The starting design was a nanobody that sat on FliW, a bacterial flagellar assembly protein, here from an unclassified Curtobacterium. Its CDR2 and CDR3 loops covered most of the contact surface, with a smaller contribution from CDR1. Everything below, from the structures to the verdicts on binding, was computed by a structure prediction model; no assay has measured any of it.

Target, FliW: MTTTALTFPTPIAGLSPLRDYTLAPVPDTDGVYALQSVDRPEIRFHILNAATHIPAYQPLPNTDDLDVFVIVTAQRGHDRLHVNLLAPIVVNRTAGTAEQVILPDPDRYPLDVPLTDLIAA
Starting nanobody: QVQLVESGGGLVQAGDSLRLSCAASGRTFSTSDFGWFRQALGKEREFVAVIWWIDSATYYTDSVKGRFTISRDNAKNTVYLQMNSLKPEDTAVYYCARASRSPGAYVIDEDEYDYWGQGTQVTVSS

Predicted complex (target, then binder):
């Protein structure tokens, strides 16, 4: 995947009115991407393709034409990557659009989970 | 416990170069984002530069783009700020800071950083 322009028709929560982003693969990684605001390039998320790394994570119906990504962080004091399962980024590549979906069940879809706990299954 | 110690500041003339170093102690250096901030006398502290750990991408405030370079050496647990073509308006105390969560999304906001060095003075005379 090369660098792709994306529009969020509804801005990411807390980032109104920013709607235009780029999605670019991170070199020398498998399935890690940078999602960066066009208008505010200091706003930059690192996200992970869920189908590649967490195939059991299927929180939404009817995603056959969509790519689902999770935001990646490191916990303070830890040196493992963590992911946000509660608020995935859903990309429609055909439309060039994206949306952050906040899921209703934080016990089932935690905000902050070590990635290694998910891929060992 | 993380400690950050800046060094390399000093008095220089306009047009000179300096390299600041930020030595970090503690674990998790290699998985942390780091920023440089500066505070001129009588002004609020302002963002200068950041380096993201996960992809080594960088971002700079407009006034230093093309003149300053942030870098990191994970083997030495050290972050650097190479400052070229220094101007009198670069005079400030420079602070190294570690982001609370990394990779960070809001890197120009001071509130996103949980550990700060004591600062090193850079003075640029005309």
């Amino acid at each position: 995947m090369t660098t792709t322009a994306l529009t969020f028709p509804t801005p990411i929560a807390g980032l109104s009115p920013l709607r235009d982003y780029t999605l670019a693969p991170v070199p020398d990684t498998d399935g890690v991407y940078a999602l960066q605001s066009v208008d505010r390039p200091e706003i930059r998320f690192h996200i992970l393709n869920a189908a590649t790394h967490i195939p059991a994570y299927q929180p939404l119906p009817n995603t056959d034409d969509l790519d689902v990504f999770v935001i990646v962080t490191a916990q303070r004091g830890h040196d493992r990557l963590h992911v946000n399962l509660l608020a995935p980024i859903v990309v429609n590549r055909t439309a060039g659009t994206a949306e952050q979906v906040i899921l209703p069940d934080p016990d089932r879809y935690p905000l902050d989970v070590p990635l290694t706990d998910l891929i060992a299954a | 416990q993380v400690q950050l110690v800046e060094s390399g500041g000093g008095l220089v003339q306009a047009g000179d170069s300096l390299r600041l170093s930020c030595a970090a102690s503690g674990r998790t250096f290699s998985t942390s984002d780091f920023g440089w901030f500066r505070q001129a006398l009588g002004k609020e502290r302002e963002f200068v530069a950041v380096i993201w750990w996960i992809d080594s991408a960088t971002y700079y405030t407009d006034s230093v783009k093309g003149r300053f370079t942030i870098s990191r050496d994970n083997a030495k647990n050290t972050v650097y700020l190479q400052m070229n073509s220094l101007k009198p308006e670069d005079t400030a105390v420079y602070y190294c800071a570690r982001a609370s969560r990394s990779p960070g999304a809001y890197v120009i906001d001071e509130d996103e950083y949980d550990y700060w060095g004591q600062g090193t003075q850079v003075t640029v005379s005309s």

Residues are numbered sequentially along each chain, not by an antibody scheme. In the binder's CDR2, Trp52 packed on target residues Arg44 and His46, Trp53 on Leu81, Ile54 on His46 and Ala57 on Arg44. Asp55 formed a salt bridge with Arg44 and a hydrogen bond to His46, while Tyr59 lay against Pro41 and Glu42. In CDR3, Ser102 paired backbone to backbone with Ala74, Val107 and Ile108 met Glu42, and Asp114 formed a salt bridge with Arg76. Arg98 sat close to Arg76, which has the same charge. In CDR1, Thr31 packed on Asp79.

Trial 1 was Trp53Leu/Ala99Pro. Trp53 packed on the target's Leu81; Ala99 had no lasting contact with it. The pair was predicted to be advantageous and became the template. Leu53 touched Ala74 and Leu81 only lightly, and Pro99 touched nothing steadily. The new contacts came from elsewhere in CDR3: Ser102 on Thr73, and Ala105 on Leu15 and Ile43. Proline's stiffness may have steadied that loop, but the two swaps were not separated.

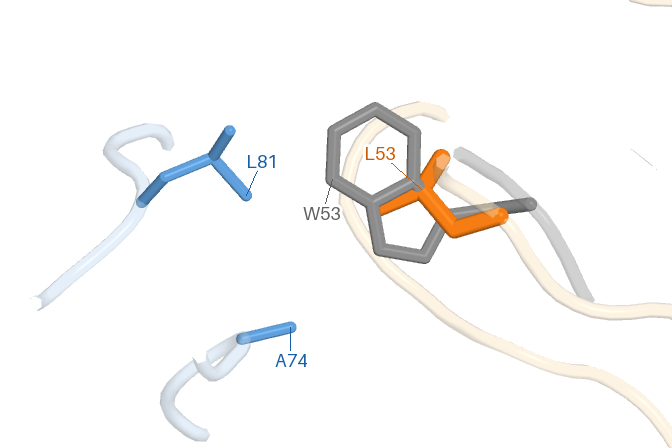
Trp53Leu near target residues Ala74 and Leu81, with the old side chain in gray, the new one in orange and the target in blue. These views use one predicted model apiece and draw its polar contacts as dashes; the text follows the consensus of the predictions, so the two can differ.

Trial 2 was Ile54Trp/Arg101Asp. Ile54 packed on His46 and Val72, and Arg101 brushed Thr73, Ala74 and Gln75. Predicted affinity decreased sharply, so the template stayed. The model found no reliable placement for this variant, leaving no new contacts to read. Tryptophan may be too large for the space isoleucine filled, though Asp101 could have contributed.

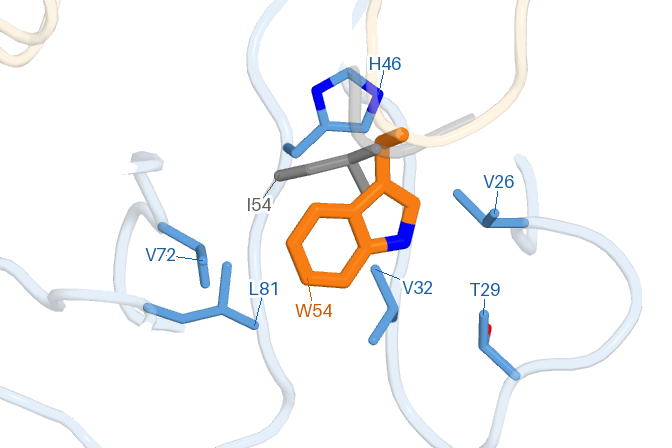
Ile54Trp beside target residues Val26, Thr29, Val32, His46, Val72 and Leu81.

Trial 3 was Ser100Gly/Tyr106Arg. Ser100 paired backbone to backbone with Arg76, and the Tyr106 side chain hydrogen-bonded to the backbone of Gly14. Binding was expected to stay about the same, and the template was kept. Gly100 only grazed Arg76, Arg106 had no steady partner, and Tyr59 lost its hydrogen bond to Glu42. Since all this went at little predicted cost, those contacts probably carried little weight.

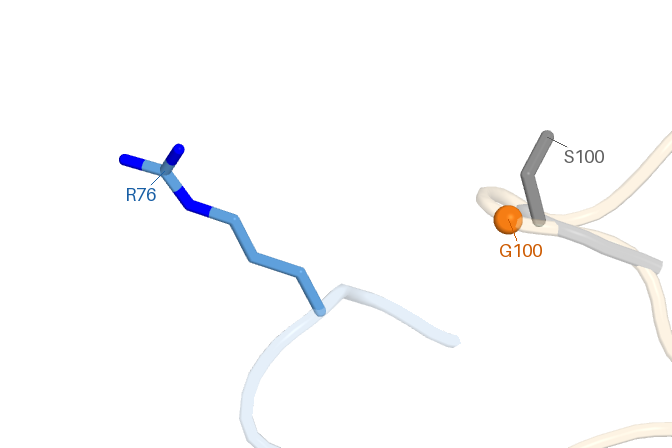
Ser100Gly next to the target's Arg76.

Trial 4 was a single swap, Asp55Glu. Asp55 packed on Val26 and His46, formed a salt bridge with Arg44 and hydrogen-bonded to His46. The change was predicted to be severely damaging, and the template stood. No trustworthy arrangement of the complex emerged. Glutamate keeps the negative charge but is longer, so the site probably depends on the side chain's length as well as its charge.

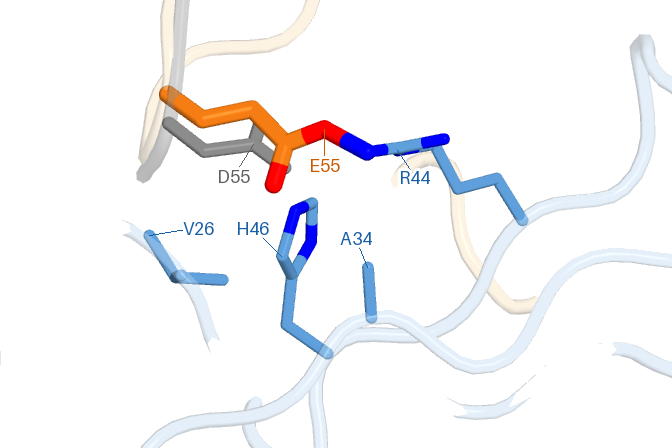
Asp55Glu among target residues Val26, Ala34, Arg44 and His46.

Trial 5 was Thr31Asp/Asp55Gln. The Thr31 side chain hydrogen-bonded to the backbone of His78 and packed on Asp79; Asp55 held Arg44 and His46 as before. The pair was expected to hurt binding badly and was not carried forward. Again the predicted complex was too uncertain to interpret. Gln55 has no charge to offer Arg44, and Asp31 would bring a negative charge towards Asp79; the trial cannot apportion the loss.

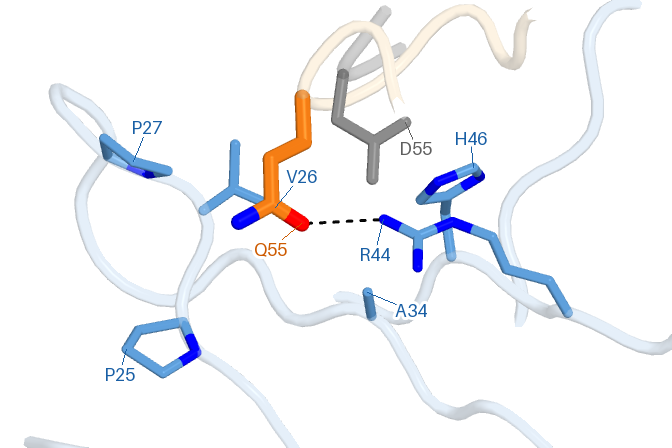
Asp55Gln with target residues Pro25, Val26, Pro27, Ala34, Arg44 and His46.

Trial 6 was Arg27Ile, in CDR1, where Arg27 lightly touched Gly77 and Asp79. The swap was predicted to be tolerated, with no clear gain or loss, and the template did not change. Ile27 made no lasting contact, and Arg98 again came close to the like-charged Arg76. Arg27 had been doing little at this stage, which probably explains the flat result.

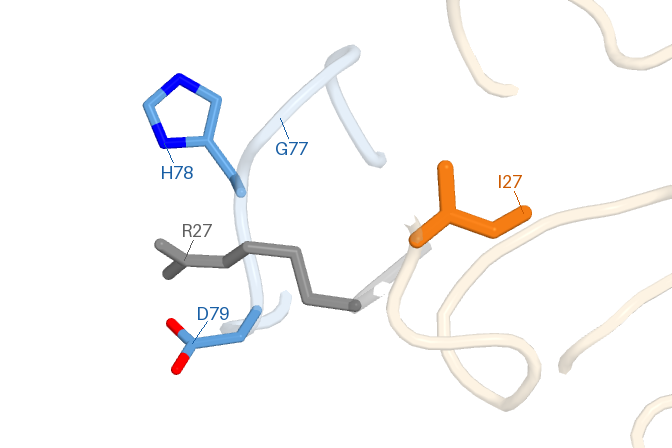
Arg27Ile near target residues Gly77, His78 and Asp79.

Trial 7 was Ile54Ser/Tyr106Asn. Ile54 packed on His46 and Val72, and the Tyr106 side chain hydrogen-bonded to the backbone of Gly14. The combination was predicted to weaken binding greatly, and the template remained. The model could not place the variant dependably. Serine is small and polar, so it probably gave up the greasy contact with Val72, but Asn106 was not tested apart from it.

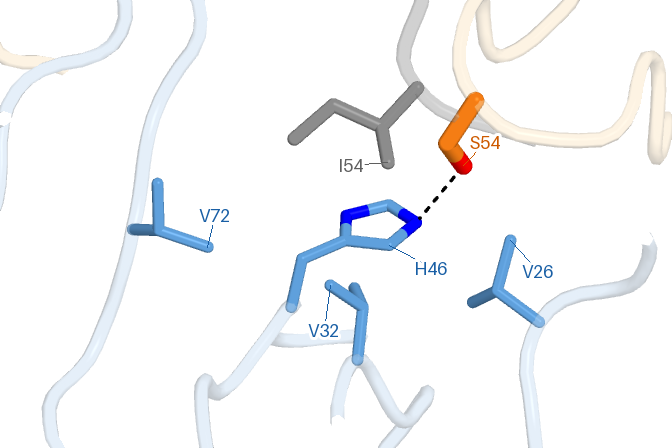
Ile54Ser facing target residues Val26, Val32, His46 and Val72.

Trial 8 was Ala57Asn alone. Ala57 packed on Arg44. A large drop in predicted affinity followed, and the swap was dropped. No dependable interface was predicted. Asparagine is larger and more polar than alanine, and there may be little room for it beside Arg44.

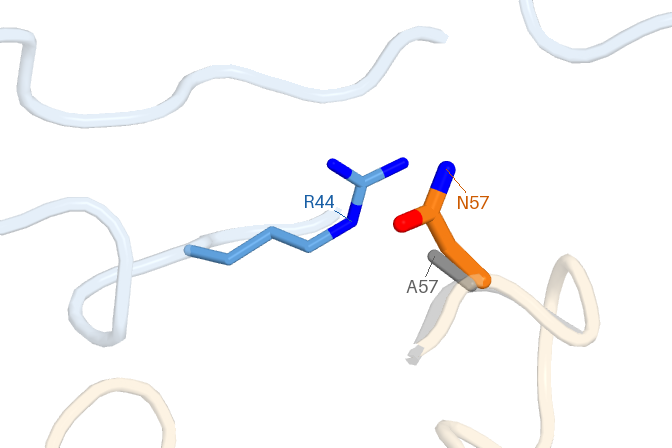
Ala57Asn next to the target's Arg44.

Trial 9 was Ile108Tyr. Ile108 packed on Glu42. The swap was predicted to be strongly damaging, so the template was retained. Tyr108 still packed on Glu42 and gained a hydrogen bond to Arg40, but Tyr59 lost its hydrogen bond to Glu42 and Ala105 came away from Ile43. The bulkier ring may have disturbed these neighbours, at a predicted cost greater than the new bond repaid.

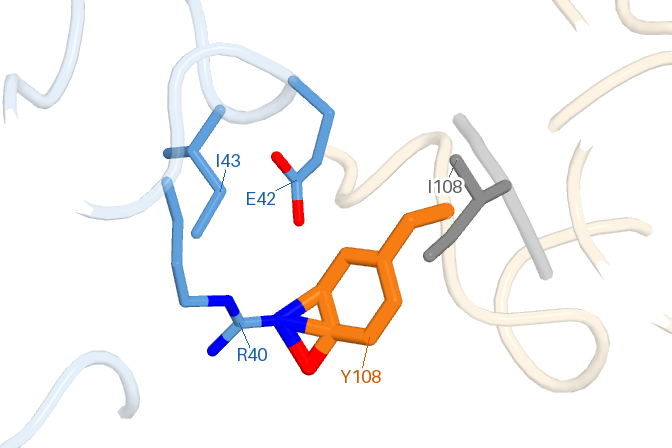
Ile108Tyr with target residues Arg40, Glu42 and Ile43.

Trial 10 was Arg101Asn/Tyr106Arg. Arg101 lightly touched Thr73, Ala74 and Gln75, while the Tyr106 side chain hydrogen-bonded to the backbone of Gly14. The pair was predicted to strengthen binding and became the new template. Asn101 only brushed Ala74, Arg106 had no steady contact, Tyr59 lost its hydrogen bond to Glu42, and Arg98 came close to Arg76. These contacts do not explain the gain, and neither swap can claim it alone.

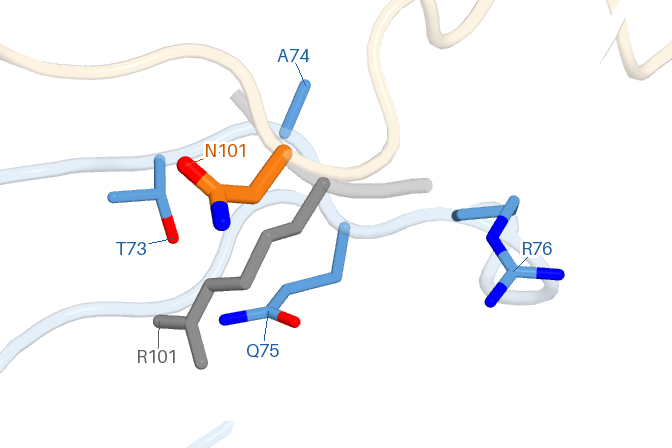
Arg101Asn near target residues Thr73, Ala74, Gln75 and Arg76.

Trial 11 was Tyr115Pro. Tyr115 packed on Arg76. The change was expected to hurt, and the template was left as it was. Pro115 had no steady contact, although the Thr31 side chain gained a hydrogen bond to the backbone of His78. Losing an aromatic ring against the positively charged Arg76 is the likely reason.

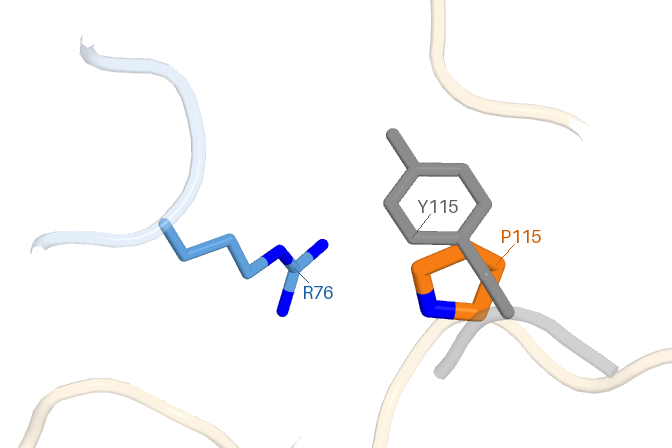
Tyr115Pro beside the target's Arg76.

Trial 12 was Ser100Trp/Asn101Phe. Ser100 lightly touched Arg76 and Asn101 lightly touched Ala74. Predicted affinity decreased, and neither swap was kept. Yet Trp100 packed on Arg76, Phe101 packed on Gln75, and the Thr31 side chain hydrogen-bonded to the backbone of His78. The contacts do not account for the loss; they show only that added contact need not mean better predicted binding.

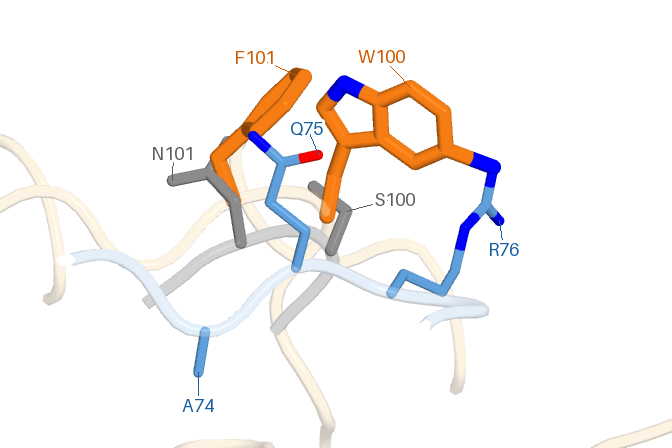
Ser100Trp/Asn101Phe against target residues Ala74, Gln75 and Arg76.

Trial 13 was Leu53Trp/Asp55Tyr. Leu53 lightly touched Ala74 and Leu81, and Asp55 held Arg44 and His46. The double swap was predicted to be highly damaging, and the template persisted. No reliable binding arrangement was found. Tyr55 could not replace the acid's charge opposite Arg44, but this trial alone could not clear Trp53 of blame.

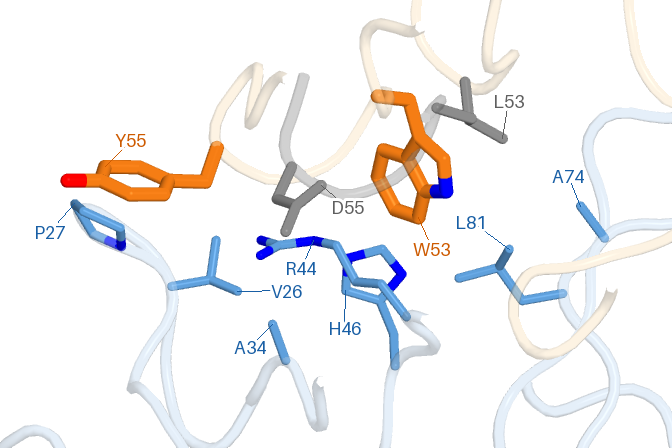
Leu53Trp/Asp55Tyr with target residues Val26, Pro27, Ala34, Arg44, His46, Ala74 and Leu81.

Trial 14 was Asp55Tyr by itself, with the same salt bridge to Arg44 and hydrogen bond to His46 at stake. It was predicted to weaken binding severely, and the template was unchanged. Once more the complex could not be placed with confidence. Tyr55 was therefore enough for a large predicted loss without Trp53, probably because it is bulky and lacks the negative charge.

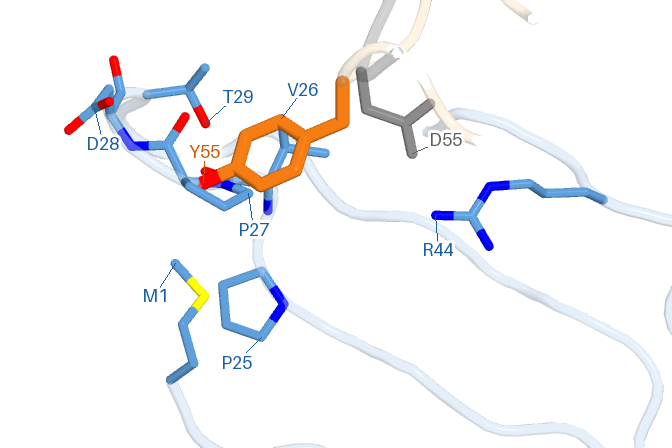
Asp55Tyr laid onto the earlier design's pose, with target residues Met1, Pro25, Val26, Pro27, Asp28, Thr29 and Arg44.

Trial 15 was Arg98Val. Arg98 packed on Arg76, placing two positive charges close together. The swap was expected to help, and it entered the template. Val98 still packed on Arg76, joined there by Val2. Arg27 packed on Gly77 and its side chain hydrogen-bonded to that residue's backbone, while Asp114 lost its salt bridge with Arg76. Relief of the repulsion between like charges probably outweighed that loss.

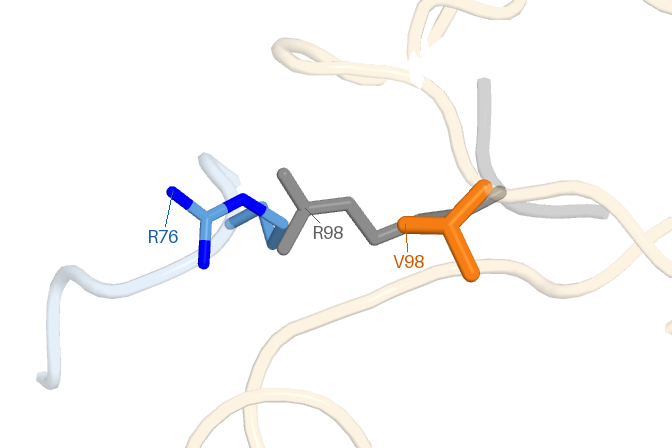
Arg98Val beside the target's Arg76.

Trial 16 was Tyr59Glu/Ser102Ala. Tyr59 packed on Pro41 and Glu42. Ser102 packed on Thr73 and hydrogen-bonded to the backbone of Ala74 through both its own backbone and its side chain. The pair was predicted to be very damaging and was discarded. The model gave no interface worth reading. Glu59 would set a negative charge near Glu42, and Ala102 lacks the hydroxyl; their shares cannot be separated.

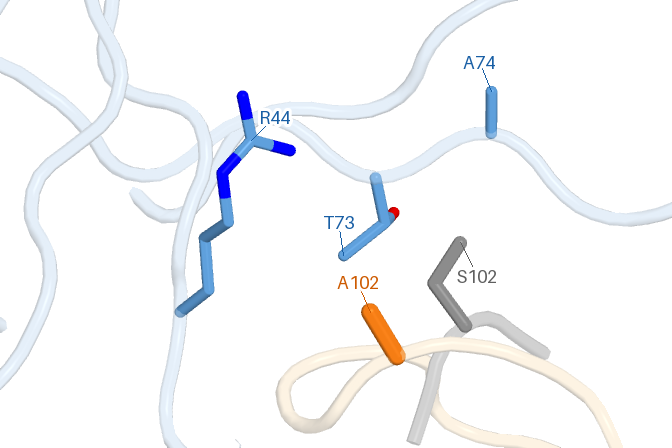
Ser102Ala near target residues Arg44, Thr73 and Ala74.

Trial 17 was Ala57Trp/Tyr115Phe. Ala57 packed on Arg44 and Tyr115 on Arg76. Binding was predicted to weaken greatly, so the template held. Both new residues kept those contacts, and Arg76 gained a hydrogen bond from the Pro99 backbone and a salt bridge with Asp114. However, Val2 left Arg76, Ile54 left Val72 and Ala105 left Ile43. Trp57's bulk may have pushed neighbours aside, though Phe115 was not tested separately.

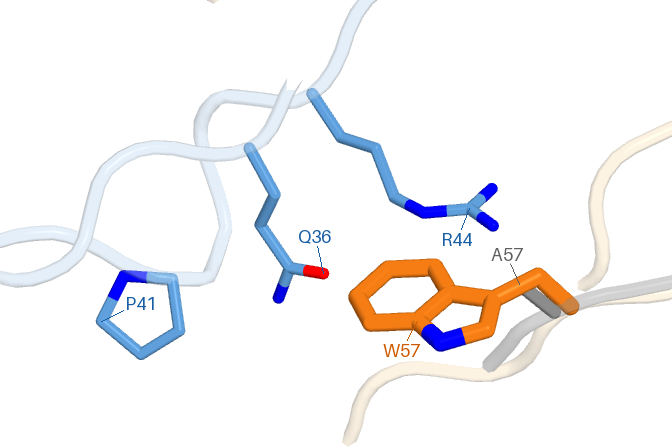
Ala57Trp with target residues Gln36, Pro41 and Arg44.

Trial 18 was Trp52Ser/Asp55Asn. Trp52 packed on Arg44 and His46, and Asp55 bonded to the same two residues. The pair was predicted to be heavily damaging, and the template was not altered. The variant had no dependable predicted placement. Ser52 removes a broad aromatic surface and Asn55 removes a charge; either could matter.

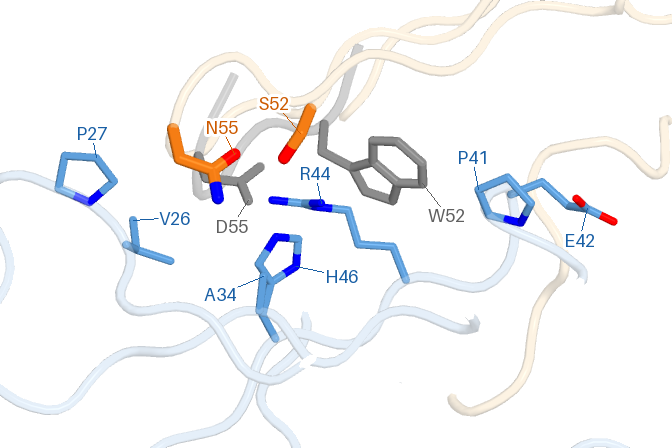
Trp52Ser/Asp55Asn laid onto the earlier design's pose, with target residues Val26, Pro27, Ala34, Pro41, Glu42, Arg44 and His46.

The best design overall was the one from trial 15, carrying Trp53Leu/Arg98Val/Ala99Pro/Arg101Asn/Tyr106Arg. It was predicted to bind far better than the starting design, through an interface modelled with confidence. In that model Asn101 also packed on and hydrogen-bonded to Gln75.

Final nanobody: QVQLVESGGGLVQAGDSLRLSCAASGRTFSTSDFGWFRQALGKEREFVAVIWLIDSATYYTDSVKGRFTISRDNAKNTVYLQMNSLKPEDTAVYYCAVPSNSPGARVIDEDEYDYWGQGTQVTVSS

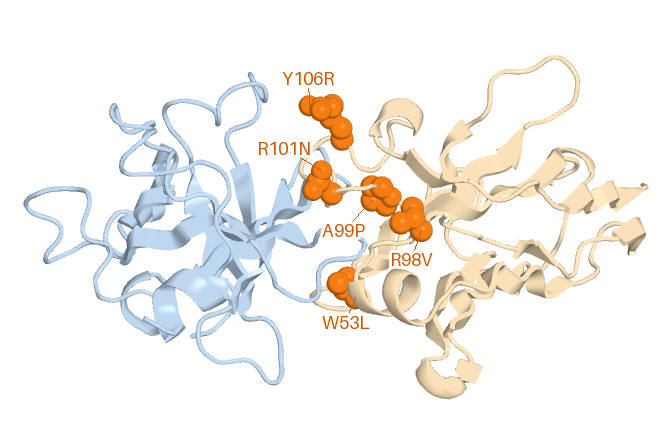
The whole final complex, with the target in pale blue, the binder in pale orange and the side chains that differ from the start as orange spheres.

For this target, the predictions favor a CDR2 built around Asp55, facing Arg44 and His46. Glutamate and tyrosine each brought a large predicted loss there on their own, and glutamine and asparagine did so in company, so a short, negatively charged side chain looks best. Position 57 favors something small: asparagine failed alone in the predictions, and tryptophan failed alongside another swap. Ile54 appears to suit its greasy spot near His46 and Val72, and Trp52 and Tyr59 are worth keeping, but all three were tested only in pairs.

In CDR3, the predictions favor an uncharged residue such as valine at position 98, away from a clash of charge with Arg76, and an aromatic ring at 115 rather than proline. Ile108 is better left than enlarged to tyrosine. Ser102 is a sensible one to keep for its bonds to Ala74, though its own share is unproven. Leu53, Pro99, Asn101 and Arg106 came in as pairs, so their separate merits remain open. Things to avoid are extra bulk at 57 or 108, positive charge at 98, and the assumption that more contacts mean stronger predicted binding.